# Side-chain replacements in a minibinder designed against an mRNA interferase

The target is an mRNA interferase, a type of toxin that cleaves messenger RNA.

Target sequence: MDFPKKGEIWLVSLEPVVGHEIGKTRPALVISNDRNNLFAETVTVLPITSKTEKIYPFEVFLPSEETHLSKDSKVKCNQIRTIDKKRLINFVSALLPEKLEKVEKALLIHLDIN

The site combines exposed hydrophobic side chains (F3, L38, F39, F91, A94, L96) with charged and polar ones, including D2, K5, E8, D34, R35 and the stretch from E65 to H68. The binder is a 68-residue miniprotein that meets this surface with two helices.

Starting design: MSEAKRQRRMKFLRENIRYYSRELRAQLRELRRTKKGSEEWKIIRAMIKNARRIIRHGKADLAELEAQ

Folding the sequences together gives this model.
């Protein structure tokens, strides 16, 4: 398996979950640093959903043309997960730096870091 | 997919291929200057593999869209 790179979108398995955690098999964005992504057994991801009716400051809209996904979507930084690499199913696409920077800023908002 | 969306997708793919091709060239140059077997060398090799994969996927997607 190729190692997952920061800024890549992968199809991932997020089951099992508890309560209001986002589950299912779904796209997710790798946000962990690449030294971790290469050498560790886990990576940190942000789930992606096609439910885009409302975009909060800790979320980022992703046009379908930028993701290779069938629908417009959003990244949910408030559903950050560290997962075992075995949960990674397949590579989907990679964001450009501009969009990745927007996601990083939204994550800092969620974490109340500034 | 609408023609407008198809054209936006193709534009994005060209930008994506261009960016990662530039990254690949930079990574290949850096690899030459890195001690073989070092941790840095291993990281750069892995990054080269990722860039090549992204470029291959992007080119295949672009070719498919151009054939429509």
């Amino acid at each position: 398996m190729d190692f997952p790179k920061k800024g890549e979108i992968w199809l991932v398995s997020l089951e099992p979950v508890v309560g209001h955690e986002i589950g299912k098999t779904r796209p997710a964005l790798v946000i962990s640093n690449d030294r971790n992504n290469l050498f560790a057994e886990t990576v940190t991801v942000l789930p992606i959903t096609s439910k885009t009716e409302k975009i909060y400051p800790f979320e980022v809209f992703l046009p379908s043309e930028e993701t290779h996904l069938s629908k417009d979507s959003k990244v949910k930084c408030n559903q950050i997960r560290t997962i075992d690499k075995k949960r990674l199913i397949n590579f989907v696409s990679a964001l450009l730096p501009e969009k990745l920077e927007k996601v990083e800023k939204a994550l800092l908002i969620h974490l109340d870091i500034n | 997919m609408s023609e407008a969306k198809r054209q936006r997708r193709m534009k994005f793919l060209r930008e994506n291929i261009r960016y990662y091709s530039r990254e690949l060239r930079a990574q290949l140059r850096e690899l030459r200057r890195t001690k073989k077997g070092s941790e840095e060398w291993k990281i750069i090799r892995a990054m080269i593999k990722n860039a090549r994969r992204i470029i291959r996927h992007g080119k295949a997607d672009l070719a498919e869209l151009e054939a429509q």

All structures and binding effects described here are computed, not measured. Each trial modifies the running best, initially the starting design, and is compared with it.

## Helix 1 and the region around target H68

In trial 1, the predicted outcome of R9N for engagement of the target is a large loss. Binder R9, on helix 1, lies against target E65 and H68, hydrogen bonding to H68 and to the E65 backbone. The variant has no reliable bound arrangement, probably because asparagine is too short to reach these partners.

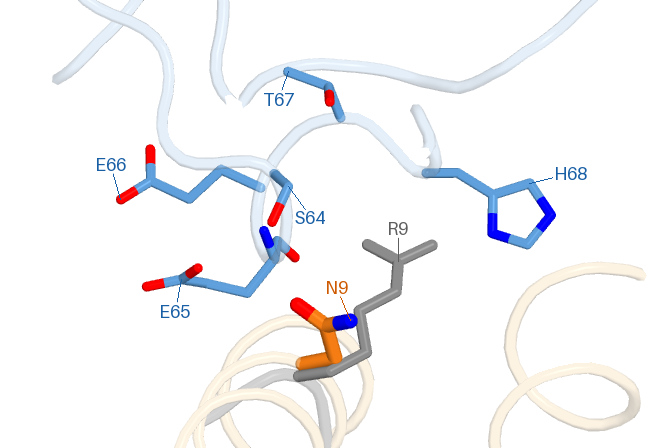
R9N is overlaid on the earlier pose near target E65 and H68, with the old side chain gray, the new one orange and target residues blue. Here and below, any dashes link polar atoms that lie close in one sampled model; some don't hold up in repeat predictions, and the text doesn't count them.

As for R9L/F12Y in trial 2, the binder is expected to bind far worse. Leucine cannot make the hydrogen bonds of R9, while tyrosine adds a hydroxyl where binder F12 rests on target E65, E66 and L96. The variant's placement is uncertain, and the two effects cannot be separated.

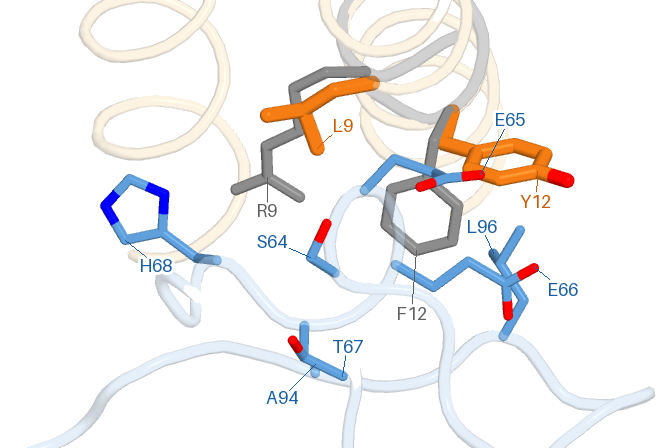
R9L/F12Y is overlaid on the earlier pose near target E65, E66, H68 and L96.

In trial 3 of our computational screen, Y20F is predicted to weaken binding sharply. The binder's ring still touches target A94, but without its hydroxyl it cannot hydrogen bond to the backbone of target L95. That bond may help seat helix 1 in the starting design.

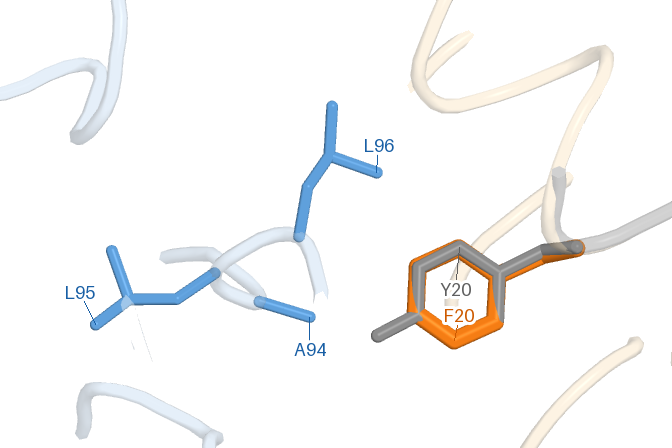
Y20F is shown with target A94, L95 and L96.

The affinity of the Q7K/E23R variant, trial 4, is estimated to be far below that of the running best. Neither original helix 1 residue touches the target steadily, and the variant cannot be placed reliably. Both replacements make the binder more positive, but the contacts do not explain the loss.

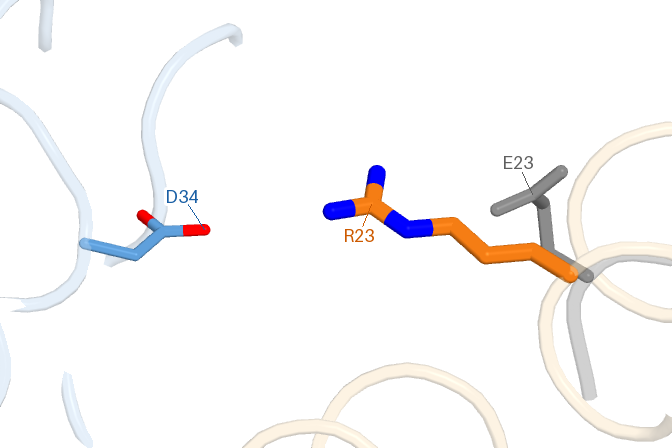
E23R is shown with target D34.

For R9P, trial 5, the computed outcome is a large loss of engagement. No dependable complex emerges. Proline cannot reproduce the arginine's hydrogen bonds to target E65 and H68, a shortcoming plausibly shared with asparagine and leucine, and it may also distort helix 1.

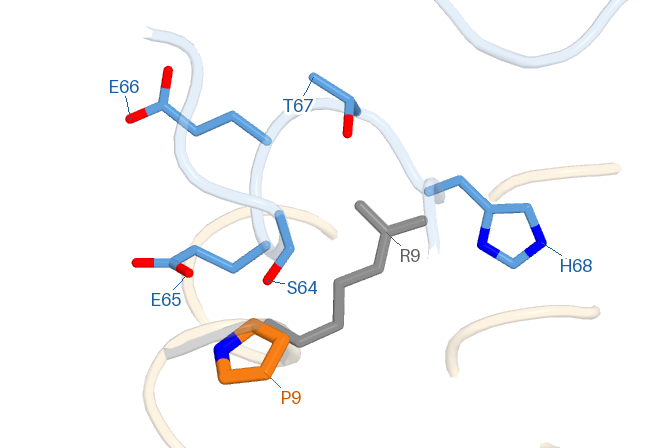
R9P is overlaid on the earlier pose beside target S64 to H68.

As for D61E in trial 6, modelled binding ends up far worse. Binder D61, late in helix 2, touches and hydrogen bonds to target H68. Glutamate keeps the charge but adds a methylene, which may spoil the geometry, although the variant's pose is too uncertain to confirm this.

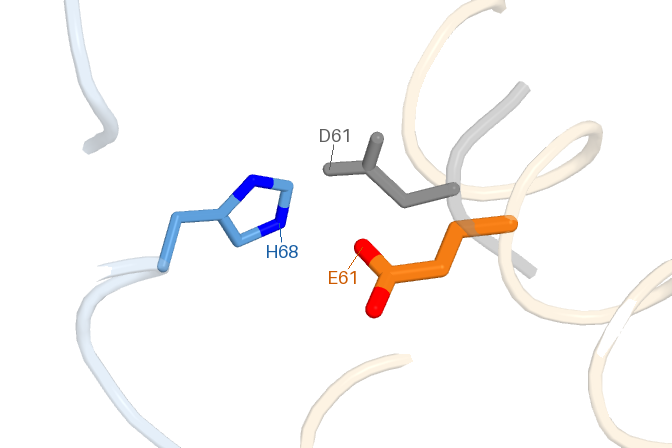
D61E is shown with target H68.

## The middle of both helices

In trial 7, N16L/M47L is predicted to strengthen binding, and both replacements are carried forward. Binder L16 keeps the asparagine's contact with target L96 but gives up its hydrogen bond to the A94 backbone. Binder L47 touches target K5, whereas methionine also reaches F3 and D34. Elsewhere, binder F12 leaves target E65, and binder Y20 and D61 lose their hydrogen bonds, so those bonds appear dispensable in this background. Lost contacts do not explain a gain. Leucine's helix preference and its hydrophobic match to target L96 may contribute, but neither replacement can be credited alone.

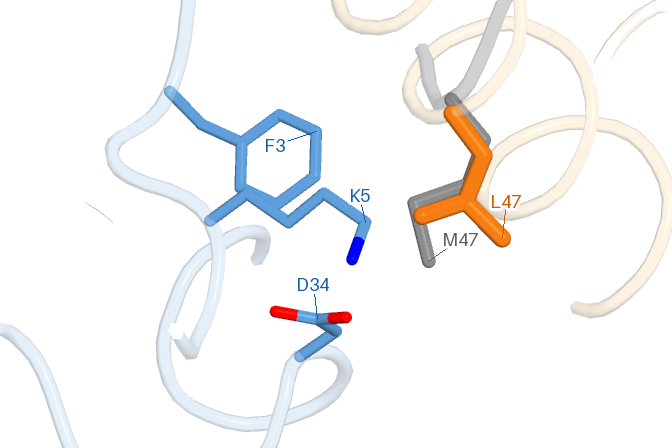
M47L is shown with target F3, K5 and D34.

The R53Y/I54S variant of trial 8 has an estimated affinity far below that of the new running best. Binder R53 forms salt bridges with target D2 and E8 and leans on F91, while binder I54 covers target F91 and A94. Removing a positive charge and a hydrophobic side chain together may be why no convincing pose remains.

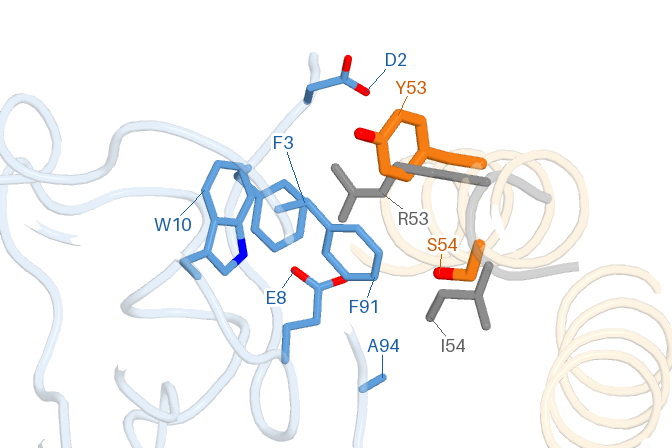
R53Y/I54S is shown with target D2, E8, F91 and A94.

In trial 9, the predicted outcome of N50M is a large loss. Binder N50 sits against target F3 and K5 and hydrogen bonds to E8 and the F3 backbone. Methionine keeps the packing without those bonds. Binder Y20 regains its bond to target L95, binder L47 reaches target D34, and binder R53 bonds to the target F3 backbone, but these do not compensate. Methionine may be too bulky here.

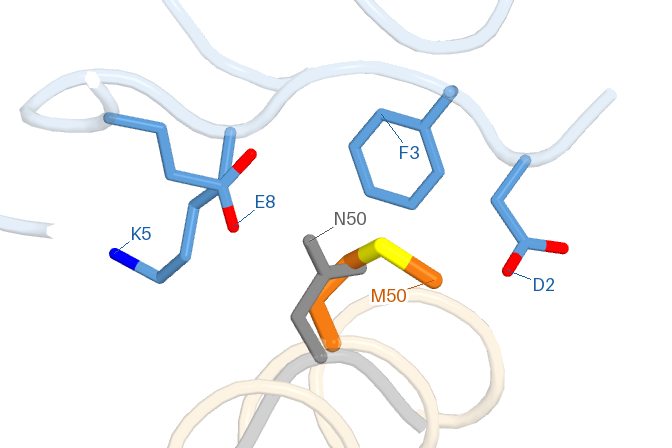
N50M is shown with target D2, F3, K5 and E8.

As for F12H/I43F in trial 10, the binder is expected to bind about as well as before, and the pair is not kept. Binder H12 retains target E66 but loses L96, while binder F43 keeps target R35 and L38 and trades F39 for D34. Binder L13 and L16 gain contact with target H68 and A94, respectively, whereas binder E39 loses its salt bridge to target R35 and binder N50 its packing against target F3. These shifts may roughly cancel.

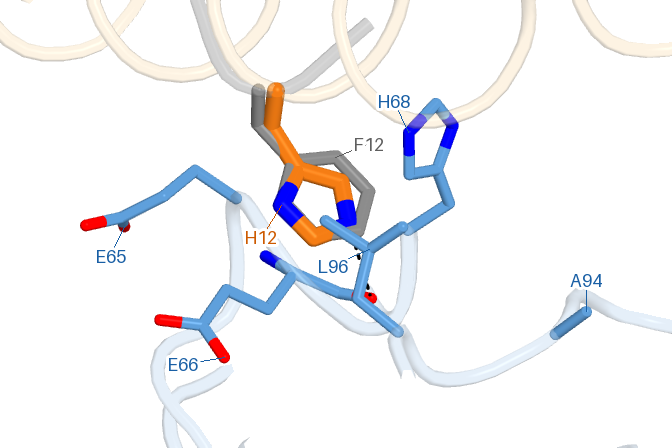
F12H is shown with target E66, H68, A94 and L96.

In trial 11, L47R is predicted to leave binding about unchanged, so leucine stays. Arginine exchanges contact with target K5 for packing and a salt bridge with target D34, and binder Y20 and D61 recover their hydrogen bonds. The cost of stripping water from charged groups may offset the new pairing.

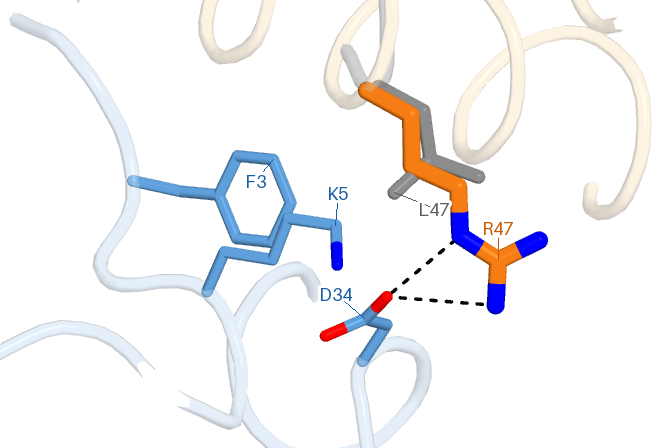
L47R is shown with target F3, K5 and D34.

The affinity of the F12M/L47V variant, trial 12, is estimated to be much lower than that of the running best. Binder M12 touches target E65 and E66 but no longer L96, and binder V47 still meets target K5. Binder K5, R9 and L13 gain contacts with target E65, the L69 backbone and H68, respectively. Since H12 also loses target L96 in trial 10, likelier causes are the missing ring at position 12 or valine's poor helix propensity.

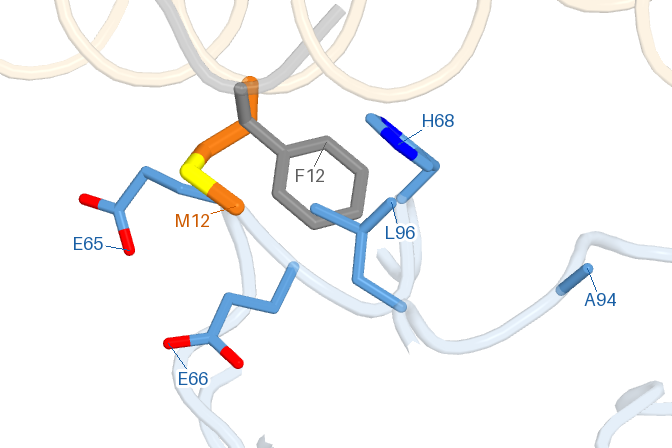
F12M is shown with target E65, E66, H68 and L96.

For F12H/A46I, trial 13, the computed outcome is a large loss of engagement, with no well-defined complex. Binder A46 fits against target F3 and L38, where a branched side chain may lack room. Histidine at position 12 is tolerated alongside I43F, which casts suspicion on A46I without isolating it.

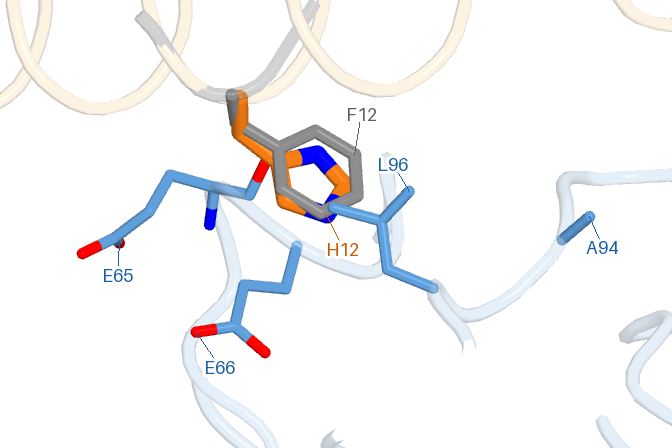
F12H is shown with target E65, E66, A94 and L96.

## Charged positions on the binding face

As for E15D/R53E in trial 14, the binder ends up far worse in predicted binding, and its position is unresolved. Binder E15 only grazes target L96, whereas binder R53 pairs with target D2 and E8. A glutamate facing those acids would probably be repelled, though E15D may also contribute.

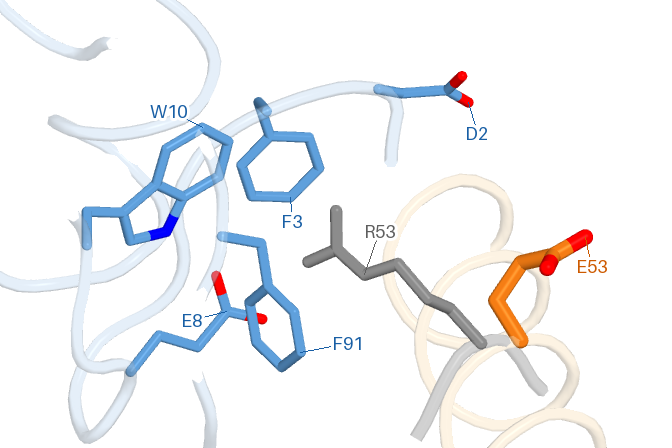
R53E is shown with target D2, E8 and F91.

In trial 15, E15R is predicted to leave binding essentially unchanged and is not retained. Arginine lies more fully against target L96 and adds a salt bridge to target E98. Ion pairs at an interface's edge often add little because water competes for them, which may apply here.

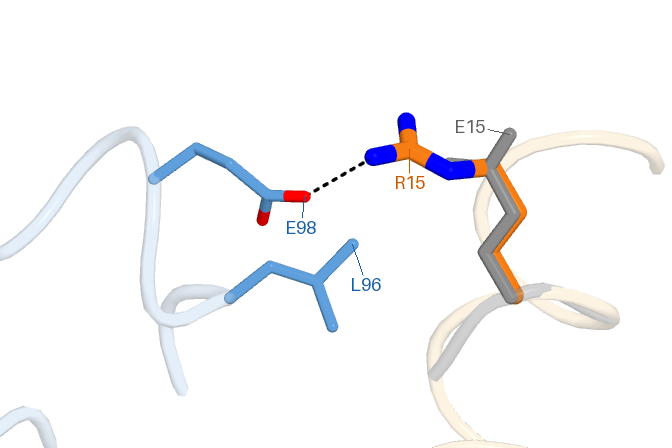
E15R is shown with target L96 and E98.

The E39R variant of trial 16 has a lower estimated affinity than the running best. Binder E39, on helix 2, forms a salt bridge with target R35 and touches target F39. Arginine preserves the latter contact but puts a positive charge beside R35, so repulsion probably replaces attraction.

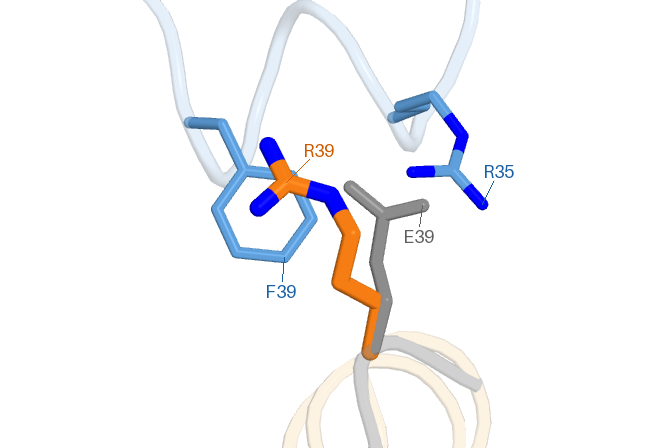
E39R is shown with target R35 and F39.

## Binder position 50 and the target's N-terminal segment

In trial 17, the predicted outcome of Y19L/N50D is a large loss, leaving no trustworthy pose. Leucine removes the binder ring that covers target L96 and P97. Aspartate cannot donate the asparagine's hydrogen bonds and brings negative charge near target E8. Either change could be responsible.

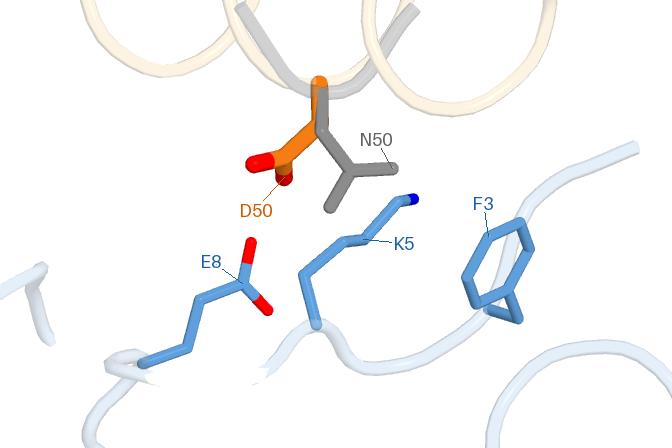
N50D is shown with target F3, K5 and E8.

As for L47F/N50L in trial 18, modelled binding ends up far worse. Both replacements add bulk near target K5, and leucine cannot make the bonds of binder N50 to target F3 and E8. Crowding would agree with N50M, but the variant cannot be placed well enough to tell.

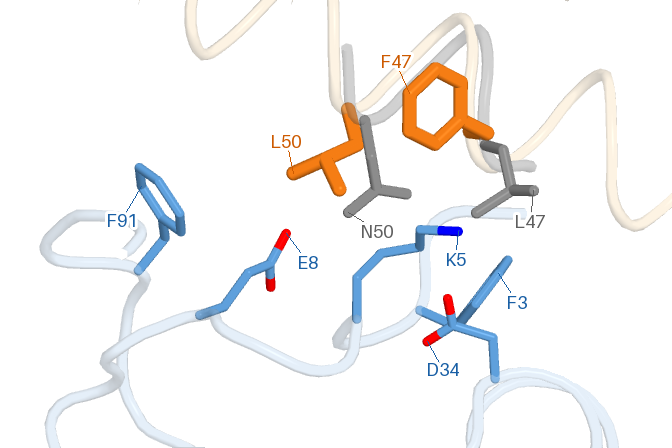
L47F/N50L is shown with target F3, K5, E8 and D34.

In trial 19, N50A is predicted to strengthen binding and is carried forward. Alanine keeps contact with target F3 and K5 while giving up the asparagine's hydrogen bonds. Binder R53 now bonds to the target F3 backbone, binder Y20 bonds to the target L95 backbone, and binder L47 touches target D34. The same gains accompany N50M, so they cannot alone explain the result. A small, helix-favoring side chain probably lets helix 2 sit more comfortably.

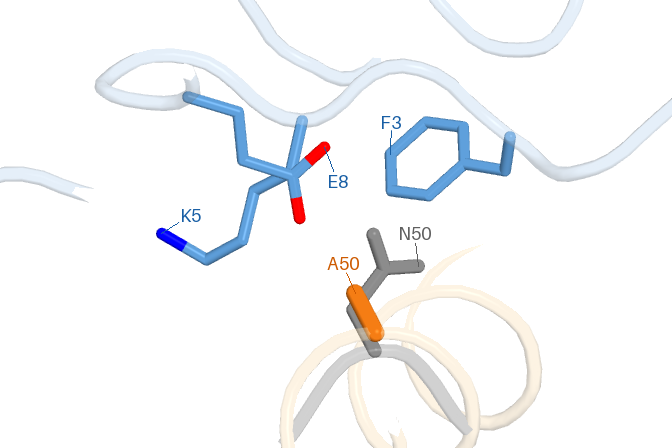
N50A is shown with target F3, K5 and E8.

## The whole interface

The best design in the series is N16L/M47L/N50A. Its interface is modelled with confidence, and its predicted binding is far better than that of the starting design.

Final design: MSEAKRQRRMKFLRELIRYYSRELRAQLRELRRTKKGSEEWKIIRALIKAARRIIRHGKADLAELEAQ

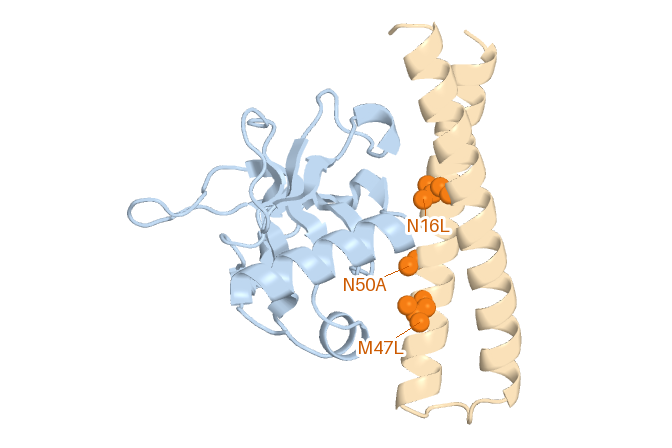
The final complex is shown with the target pale blue, the binder pale orange and the side chains of N16L/M47L/N50A as orange spheres.

On binder helix 1, the predictions favor arginine at 9 to reach target E65 and H68, and tyrosine at 20 beside target A94 and L95. The best design surrounds target L96 with binder F12, L16 and Y19, although none of these is tested alone. On helix 2, they favor alanine at 50 against target F3 and K5, glutamate at 39 opposite target R35, and aspartate at 61 beside target H68. Paired replacements also suggest keeping arginine at 53 for target D2 and E8, a small residue at 46, and hydrophobic residues at 43 and 54 for target L38 and F91, respectively.

The predictions disfavor shortening binder R9, lengthening binder D61, adding bulk at position 50, and placing like charges opposite target R35 or, probably, D2 and E8. Extra salt bridges from binder positions 15 and 47 bring no computed benefit. This surface appears to reward side chains of suitable size and charge more than additional polar contacts.